# Designing a minibinder against a bacterial GmrSD domain protein

The target, a bacterial GmrSD restriction endonuclease N-terminal domain-containing protein: MSSEEVLLDIEQQIDKVHTQSLDLSFNELLDMHESGELDISPDYQRLFRWTEGARSRFIESLLLEMPVPPIYVVETENGVYQLIDGLQRFSSYLHLREELIAEHMEIQKGEKLTFSDCDILKSLNGLTYDDLPLALKIKLKRSC

The starting design, a 64-residue minibinder: QILLPKESSNGRPTVIIFEPKNAKTKKEKVEAYRLIMRIVFEDPFDSKENVDFAMSKLIKEALQ

Predicted starting complex, target first:
């Protein structure tokens, strides 16, 4: 029967892929990237394209505690996570934290994100991470 | 005034981790990666191009 065929097909596909979910902060992802547990190859990093304004609006959304879409990774045989989706968001966070290296955009480690084009929290515009009140620095480091 | 962090996961990502399950051959590993790619392609937030690049690289490596 075709309905029984569907049940067998489902079983066959479920057996191909293991899926987990973890609740990790962007700072934890940053730590994993620095240690080599999360890998972004140089050629993949060249796909980073968000403007400084788009990066800024993403950080604005984190401060407003808006839902964040999932970050997708594949775990390879060595246990290293390969980033699959989330490059734009994660690179924006790295820029905020002065940890982004994006040679194609002439961004070096230590270079600052200057907030621009924030349209809800307009008082952010012109500030950097270091200019933020301590409570917000902590929020971006621990809670997001 | 100081804004204290709330005990909330809003503003935090969920990280979805995929892994090929029970893949013993190169063919089975590639099939798993293609299924993962299909799953993520439904609605990537950042870019289908980013997903395509990353998954195609994994598939190419698995075929070696």
């Amino acid at each position: 029967m075709s309905s029984e065929e569907v049940l067998l097909d489902i079983e066959q596909q479920i057996d191909k892929v293991h899926t987990q979910s973890l609740d990790l902060s962007f700072n934890e992802l940053l730590d994993m990237h620095e240690s080599g547990e999360l890998d972004i190859s140089p050629d993949y990093q060249r796909l980073f394209r968000w403007t400084e304004g788009a990066r800024s609006r993403f950080i604005e959304s984190l401060l407003l505690e808006m839902p964040v879409p999932p970050i997708y990774v594949v775990e390879t045989e060595n246990g290293v996570y390969q980033l699959i989706d989330g490059l734009q968001r994660f690179s924006s966070y790295l820029h905020l934290r002065e940890e982004l290296i994006a040679e194609h955009m002439e961004i070096q480690k230590g270079e600052k994100l200057t907030f621009s084009d924030c349209d809800i929290l307009k008082s952010l515009n012109g500030l950097t991470y270091d200019d933020l009140p301590l409570a917000l620095k902590i929020k971006l480091k621990r809670s997001c | 005034q100081i804004l204290l962090p709330k005990e909330s996961s809003n503003g935090r990502p969920t990280v979805i981790i995929f892994e090929p399950k029970n893949a013993k051959t190169k063919k089975e590993k590639v099939e798993a990666y293609r299924l993962i790619m299909r799953i993520v392609f439904e609605d990537p937030f950042d870019s289908k191009e980013n997903v395509d690049f990353a998954m195609s690289k994994l598939i190419k490596e698995a075929l070696q």

The binder's strand lies between two target strands, around target residues 18–22 and 71–75. Its first helix sits by the target's Lys16 and Val17, while a loop and its second helix face the target's Tyr44, Arg49 and residues 84–89.

All structures and outcomes here come from computer prediction, and none has been confirmed by experiment. Each mutant is built on the running best and compared with it. Mutations are always in the binder, and target residues are identified as such.

## The strand, the second helix and their loops

What happens with isoleucine in place of Thr14, histidine in place of Phe45 and aspartate in place of Asn50? The result is a predicted gain, and this mutant becomes the running best. In the second helix, Asp50 keeps the hydrogen bond to target Gln88 and adds a salt bridge to target Arg49, which neutral asparagine cannot make. Ile14 preserves the strand pairing and adds packing against target Asp23. In the loop, His45 trades the target's Trp50 and Arg89 for its Pro70 and Tyr72. The new charge pair plausibly helps, though the mutations are not separated.

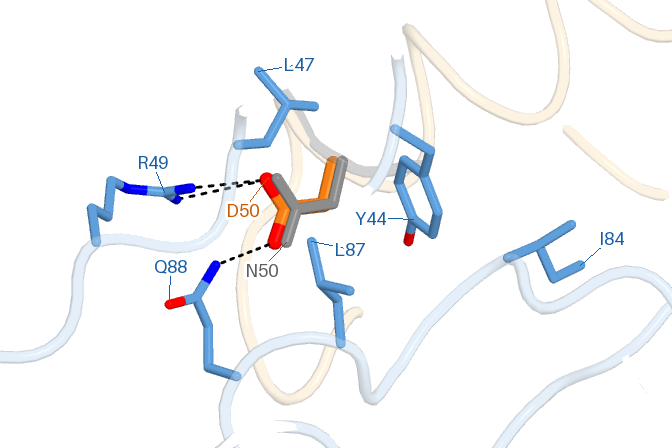
Aspartate (orange) in place of Asn50 (gray), with the target's Tyr44, Leu47, Arg49 and Gln88 in blue. Dashes in these pictures mark polar contacts in a single prediction; the description keeps to bonds found in a majority of the models.

How does the binder fare with tyrosine in place of Ser9 and asparagine in place of Asp43? Both loop mutations are carried forward, as they bring a predicted gain. Ser9 has no steady contact, and Tyr9 only brushes the target's Glu65 and Pro67. Position 43 grazes target Tyr72 either way. Nearby, Pro44 and Ser47 gain backbone hydrogen bonds to the target's Tyr72 and Asp85, while His45 loses its packing. The benefit may lie in how this loop settles.

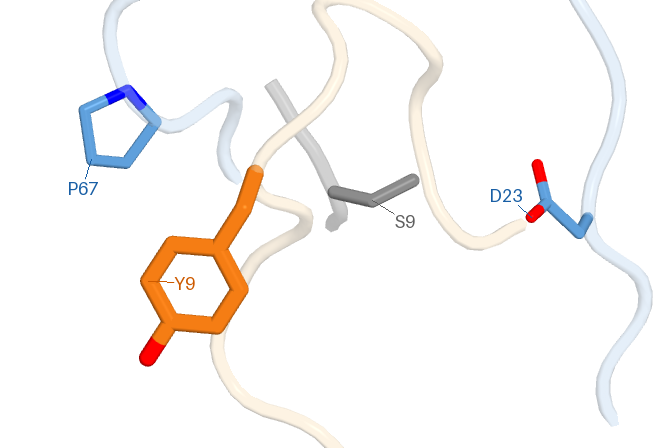
Tyrosine in place of Ser9, with target Asp23 and Pro67.

What about glutamate in place of Leu3, isoleucine in place of Glu19 and tyrosine in place of Phe53? This is a predicted loss. Position 3 has no steady contact before or after. At the strand's end, Ile19 removes a like-charge clash with target Glu75 and packs against it and the target's His18 and Gln20. Tyr53 keeps phenylalanine's partners. These contacts do not explain the loss, although the recently gained bonds from Pro44 and Ser47 disappear.

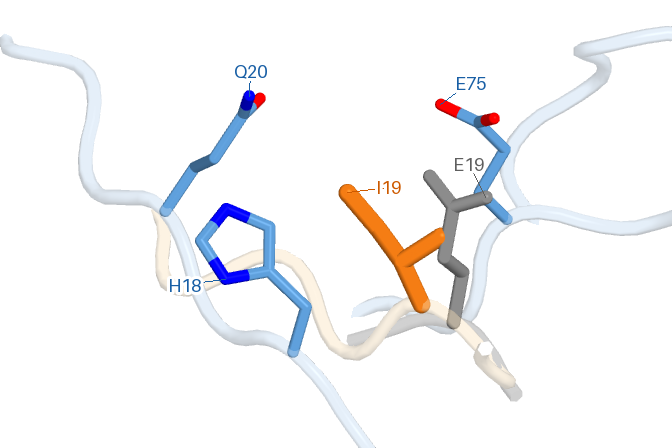
Isoleucine in place of Glu19, with target His18, Gln20 and Glu75.

And if isoleucine in place of Glu19 comes with valine in place of Pro44? Again the mutant shows a predicted loss. Ile19 packs as before, but Val44 gives up the backbone bond to target Tyr72, which passes to Asn43, and only skims target Asp85. Ser47 also loses its bond to that aspartate. Proline's rigid ring may help shape the loop, though Ile19 could share the blame.

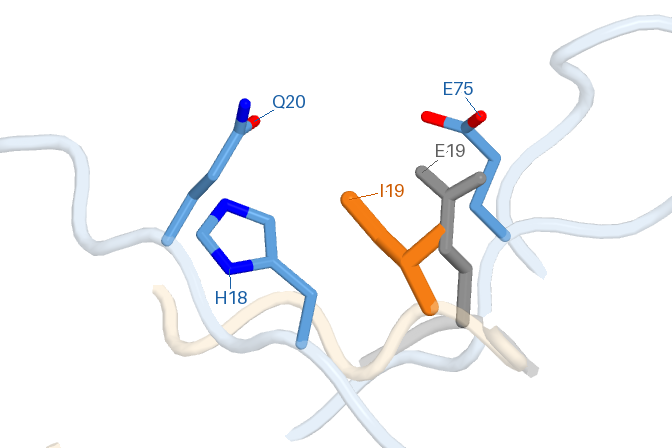
Isoleucine in place of Glu19, beside target His18, Gln20 and Glu75.

What follows from aspartate in place of Asn43 and methionine in place of Phe53? The predicted loss is large. The flexible Met53 still reaches the target's Tyr44 and Leu47 but leaves target Asp43, which the broad ring covers. The binder's Asp43 remains marginal, while Pro44 and Ser47 lose hydrogen bonds to the target's Tyr72 and Arg49. Thinner helix packing and a shifted loop may both contribute.

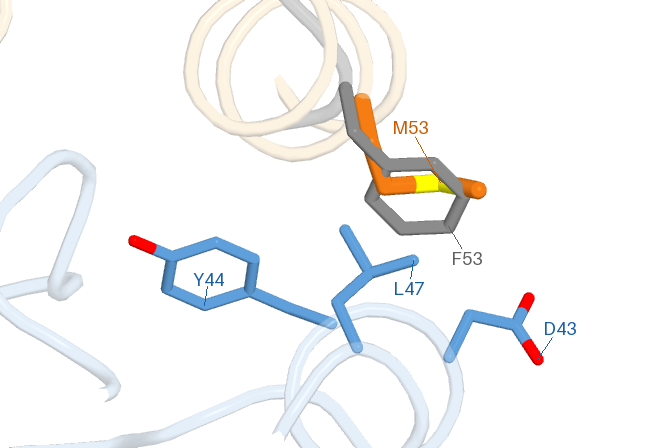
Methionine in place of Phe53, with target Asp43, Tyr44 and Leu47.

How do tyrosine in place of Glu7, asparagine in place of Ile14 and glutamate in place of Asp50 work out? Together they give a predicted loss. Glu50 keeps the charge, yet the longer side chain loses the salt bridge to target Arg49 and approaches the negative target Asp85, suggesting that length matters here. Asn14 swaps packing on target Asp23 for extra hydrogen bonds along the strand. Tyr7 leaves target Pro67, and Arg12 loses its salt bridge to target Glu28.

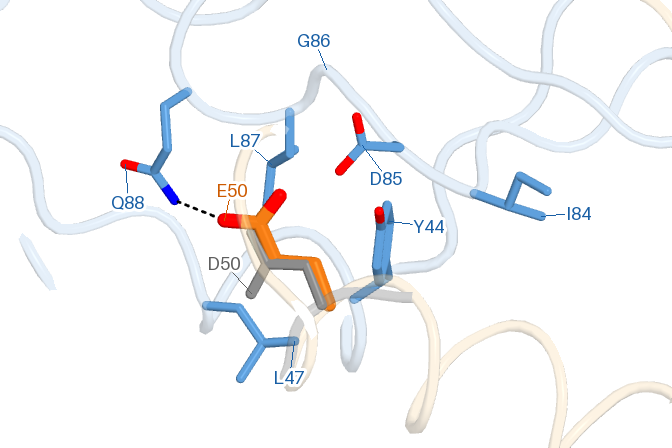
Glutamate in place of Asp50, with target Tyr44, Leu47, Asp85, Leu87 and Gln88.

What is the effect of valine in place of Ile16, aspartate in place of Glu19 and valine in place of Pro44? The answer is a predicted loss. The smaller Val16 keeps its strand pairing and its contact with target Tyr72 but no longer reaches target Ser21. Asp19 still sets a negative charge beside target Glu75, and Val44 again lacks proline's backbone bond. Lys21 also pulls away from target residues 15–17, leaving no single clear cause.

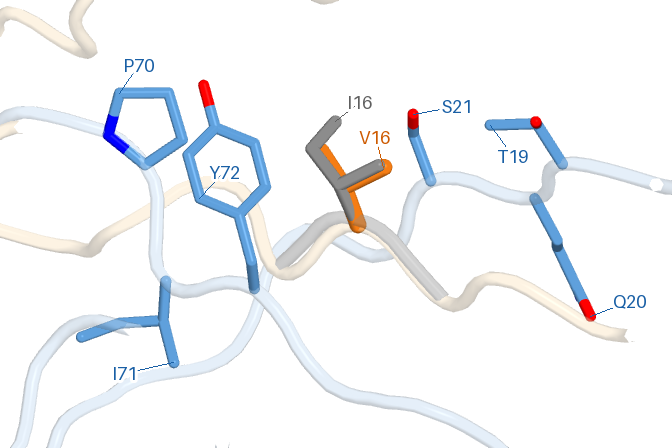
Valine in place of Ile16, with target Ser21, Ile71 and Tyr72.

Where do arginine in place of Glu7, glutamate in place of Ser47 and isoleucine in place of Phe53 lead? They lead to a predicted loss. In the loop, Glu47 turns serine's hydrogen bond with target Arg49 into a salt bridge, which looks favorable. However, Arg7 finds no steady partner, and Ile53 keeps only target Leu47, abandoning the target's Asp43 and Tyr44. A compact, branched side chain probably covers this surface less well than a ring.

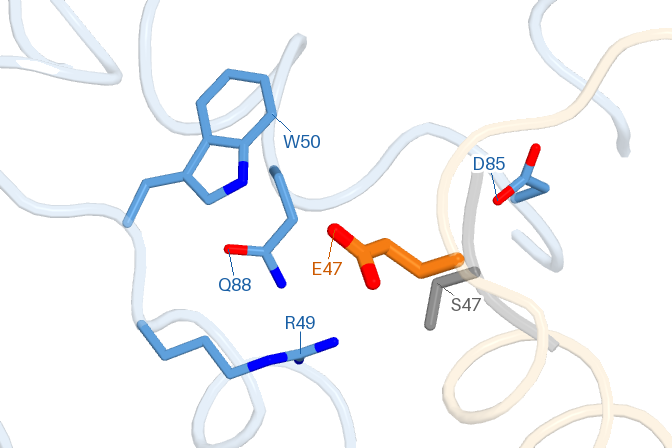
Glutamate in place of Ser47, with target Arg49, Trp50, Asp85 and Gln88.

## The charged contacts of the helices

What comes of asparagine in place of Val40, serine in place of Asp50 and asparagine in place of Lys57? A large predicted loss results. Ser50 is short and neutral, and it loses the bonds to the target's Arg49 and Gln88. Asn57 loses lysine's salt bridge to target Asp43 and hydrogen bond to target Ser41. Asn40, in the first helix, still lies against target Tyr72, but with a polar group. Stripping the second helix of these charge pairs is the likeliest explanation.

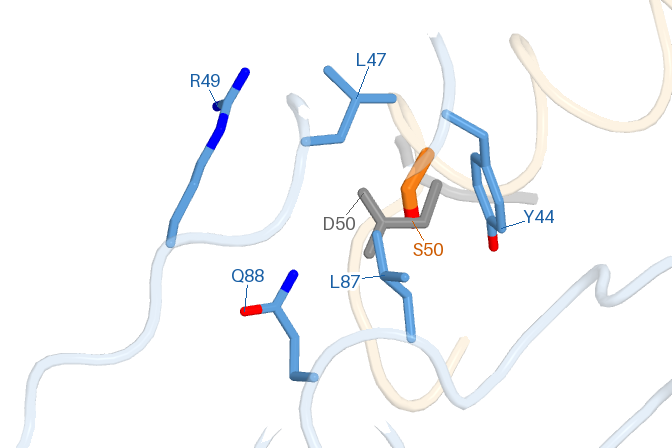
Serine in place of Asp50, with target Tyr44, Leu47, Arg49 and Gln88.

What if two starting residues return, threonine in place of Ile14 and asparagine in place of Asp50? Reverting them brings a predicted loss. Thr14 stops packing on target Asp23, and Asn50 retains the bond to target Gln88 but not the salt bridge to target Arg49. Since His45 stays, this comparison supports Ile14 and Asp50 as a pair, without dividing the credit.

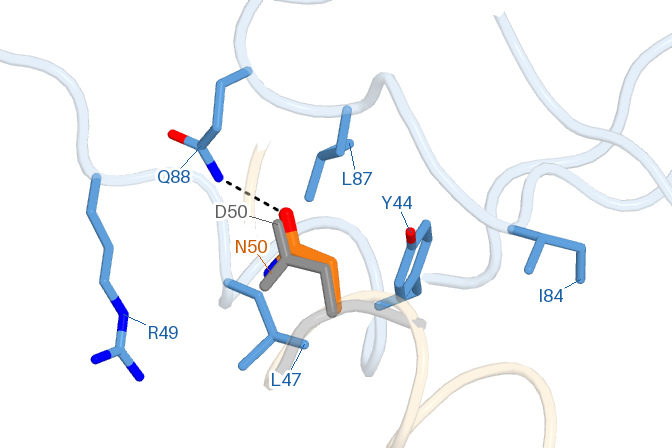
Asparagine in place of Asp50, with target Tyr44, Leu47, Arg49 and Gln88.

How does the design respond to glycine in place of Glu31 and methionine in place of Ser47? The predicted loss is large, and the mutant cannot be placed on the target with confidence, so its contacts are unknown. Glycine removes the side chain that pairs with target Lys16 and tends to destabilize helices. Methionine lacks the hydroxyl that serine offers target Arg49. Either could be responsible.

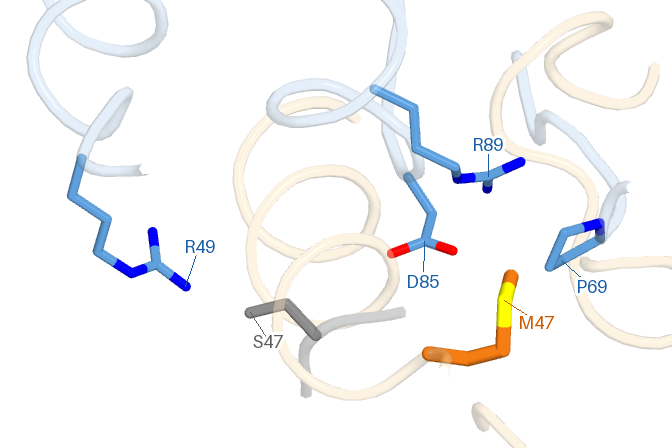
Methionine in place of Ser47, laid onto the earlier design's pose, with target Arg49, Pro69, Asp85 and Arg89.

## The loops and the strand between them

What do methionine in place of Leu35, glutamate in place of Pro44 and phenylalanine in place of Ser47 do? They produce a predicted loss. Met35, in the first helix, keeps target Val17 but loses target Lys16. Glu44 retains the backbone bond and adds packing on the target's Pro69 and Pro70. Phe47 exchanges the hydrogen bond to target Arg49 for contact with the target's Trp50 and Gln88. The added packing seems not to repay what is given up.

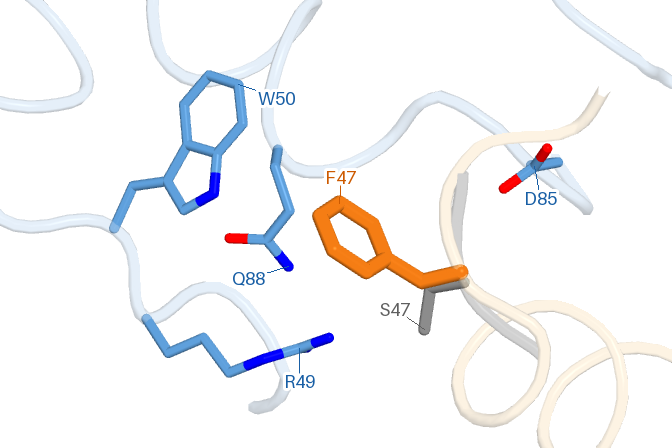
Phenylalanine in place of Ser47, with target Arg49, Trp50, Asp85 and Gln88.

What happens with serine in place of Gly11 and arginine in place of Asp46? The prediction is essentially unchanged, and the running best stays. Where glycine makes only glancing contacts, Ser11 packs on target Leu62 and bonds to the backbone of target Met66. Arg46 loses the salt bridge to target Arg89 but also ends the repulsion with target Asp85. These effects may cancel, and that salt bridge appears dispensable here.

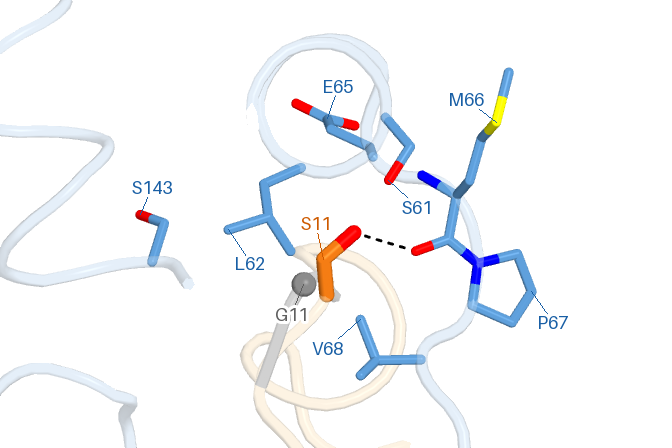
Serine in place of Gly11, with target Leu62, Met66 and Val68.

How about serine in place of Pro5 and threonine in place of Glu7? This pair in the N-terminal loop gives a predicted loss. Pro5 lightly touches target Pro70 and Glu7 rests on target Pro67, while neither replacement holds a steady contact. Lys21 also loses packing farther along. The loop may offer useful support despite its light touch.

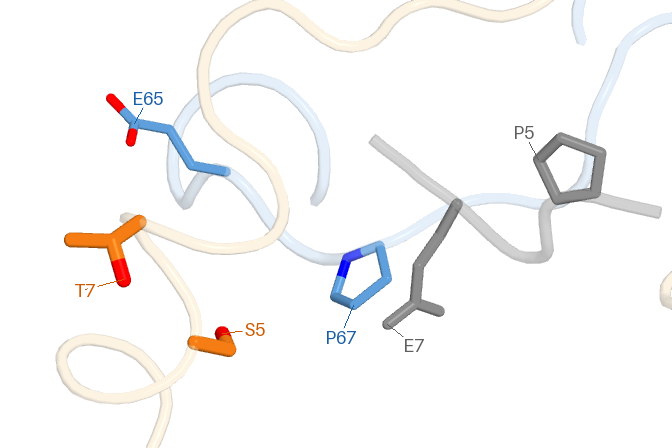
Serine in place of Pro5 and threonine in place of Glu7, with the old binder laid onto the new pose beside target Glu65 and Pro67.

What results from lysine in place of Glu7, isoleucine in place of Pro13 and leucine in place of Phe18? No clear predicted gain or loss emerges, so none is kept. Lys7 leaves target Pro67 but forms a salt bridge with target Asp23. Ile13 still packs on the target's Phe26 and Ile71. Leu18 preserves the strand pairing but loses the ring's contacts with the target's Val17 and Tyr72. New loop contacts may offset the reduced strand packing.

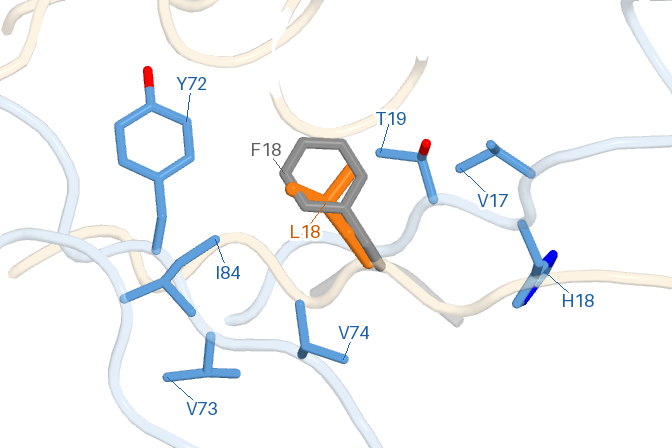
Leucine in place of Phe18, with target Val17, Thr19, Tyr72 and Val73.

What about valine in place of Ile16, methionine in place of Glu19 and glutamate in place of Asp46? With a predicted gain, this mutant becomes the running best. Glu46 keeps the salt bridge to target Arg89, and its extra length brings hydrogen bonds to the backbone of target residues 87–89. They begin a helix, where free backbone NH groups suit a carboxylate. Met19 packs on target Glu75 without repelling it, although the losses with Ile19 suggest that removing the charge is no guarantee. Val16 again gives up target Ser21 and, having appeared in both a gain and a loss, may simply be tolerated.

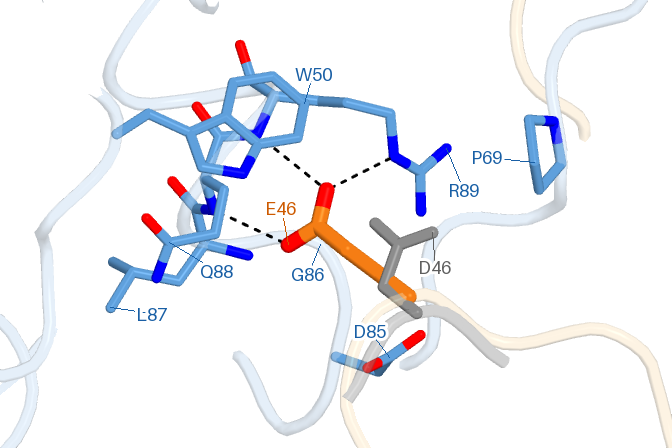
Glutamate in place of Asp46, with target Asp85, Gly86, Leu87, Gln88 and Arg89.

How do lysine in place of Pro13 and tryptophan in place of Glu46 fare? They cause a large predicted loss, with no reliable binding position to inspect. Lysine puts a charge where proline meets the target's hydrophobic Phe26 and Ile71, a spot that accepts isoleucine. Tryptophan is bulky and cannot reproduce glutamate's bonds to target residues 87–89. Both are plausible causes.

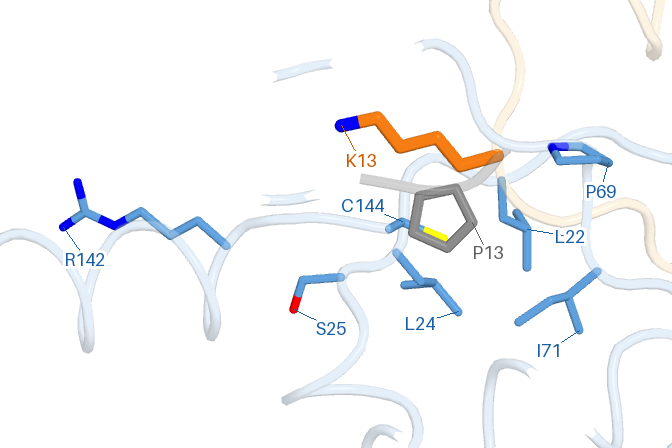
Lysine in place of Pro13, with target Leu22, Leu24, Ser25 and Ile71.

What follows from proline in place of Val15, glutamate in place of Pro44 and tyrosine in place of Phe53? Here the predicted loss is large. Pro15 retains a backbone bond to target Leu22 but stops packing on target Val73. Proline has no backbone NH and fits poorly within a paired strand, making it a likely contributor. Glu44 and Tyr53 keep the earlier contacts, though each also appears in another losing mutant. Arg12 loses its salt bridge to target Glu28 as well.

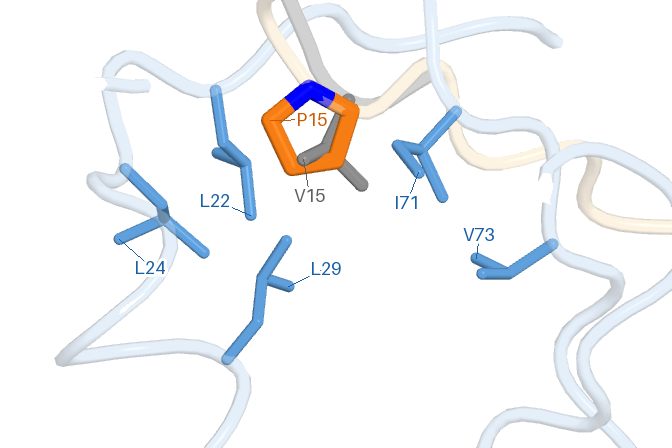
Proline in place of Val15, with target Leu22, Leu24, Leu29 and Val73.

And what of glutamate in place of Met19, aspartate in place of Glu46 and tyrosine in place of Phe53? The outcome is a predicted loss. Glu19 restores the repulsion with target Glu75. Asp46 still pairs with target Arg89 but loses the bonds to the backbone of target residues 87–89. This fits a benefit from Met19 and Glu46, although Tyr53, with unchanged contacts, clouds the comparison.

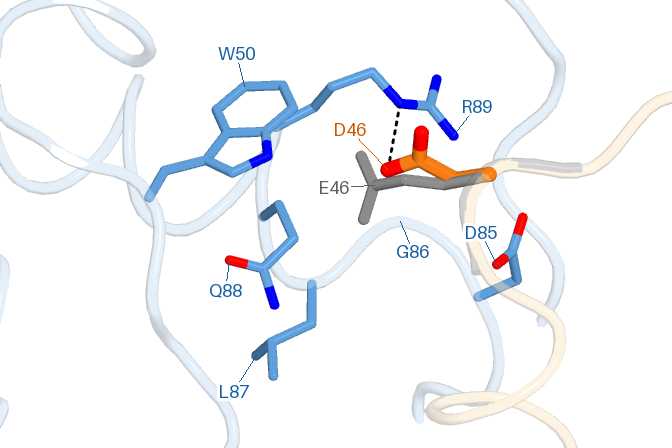
Aspartate in place of Glu46, with target Asp85, Gly86, Leu87, Gln88 and Arg89.

## The whole interface

The best design overall carries Tyr9, Ile14, Val16, Met19, Asn43, His45, Glu46 and Asp50. It shows a large predicted gain over the start, and its interface is modelled with confidence.

Its sequence: QILLPKESYNGRPIVVIFMPKNAKTKKEKVEAYRLIMRIVFENPHESKEDVDFAMSKLIKEALQ

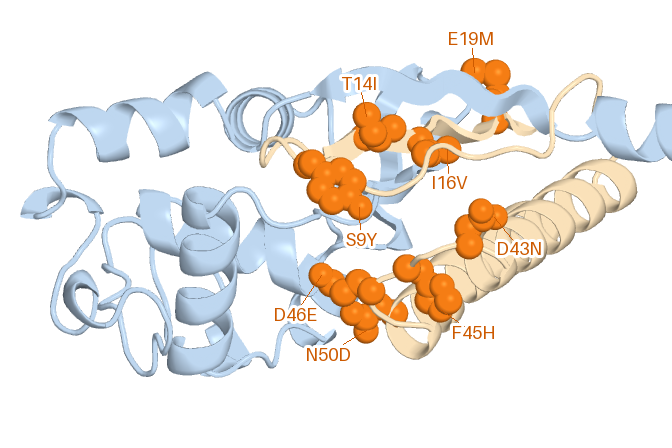
The final complex, with the target in pale blue, the binder in pale orange and side chains that differ from the start as orange spheres.

Because every mutant combines mutations, the preferences at single positions remain inferences. The predictions favor an unbroken, largely hydrophobic strand at binder positions 13–19, paired with the target on both edges. Position 13 suits a nonpolar side chain against target Phe26, and Ile14, Val15, Ile17 and Phe18 supply packing. Met19 lies beside target Glu75 without a competing charge.

They also favor charges of the right sign and reach: glutamate at 46 for the helix start at target residues 87–89, aspartate at 50 for target Arg49, and lysine at 57 for target Asp43. Arg12 meets the target's Asp23 and Glu28, and Glu31 meets target Lys16. Phenylalanine is preferred at 53, over the target's Tyr44 and Leu47, as are Pro44 and the small, polar Ser47 in the loop.

The predictions argue against proline at 15, a charge at 13, glycine at 31, tryptophan at 46, large hydrophobic residues at 47, and removing the charge pairs of the second helix.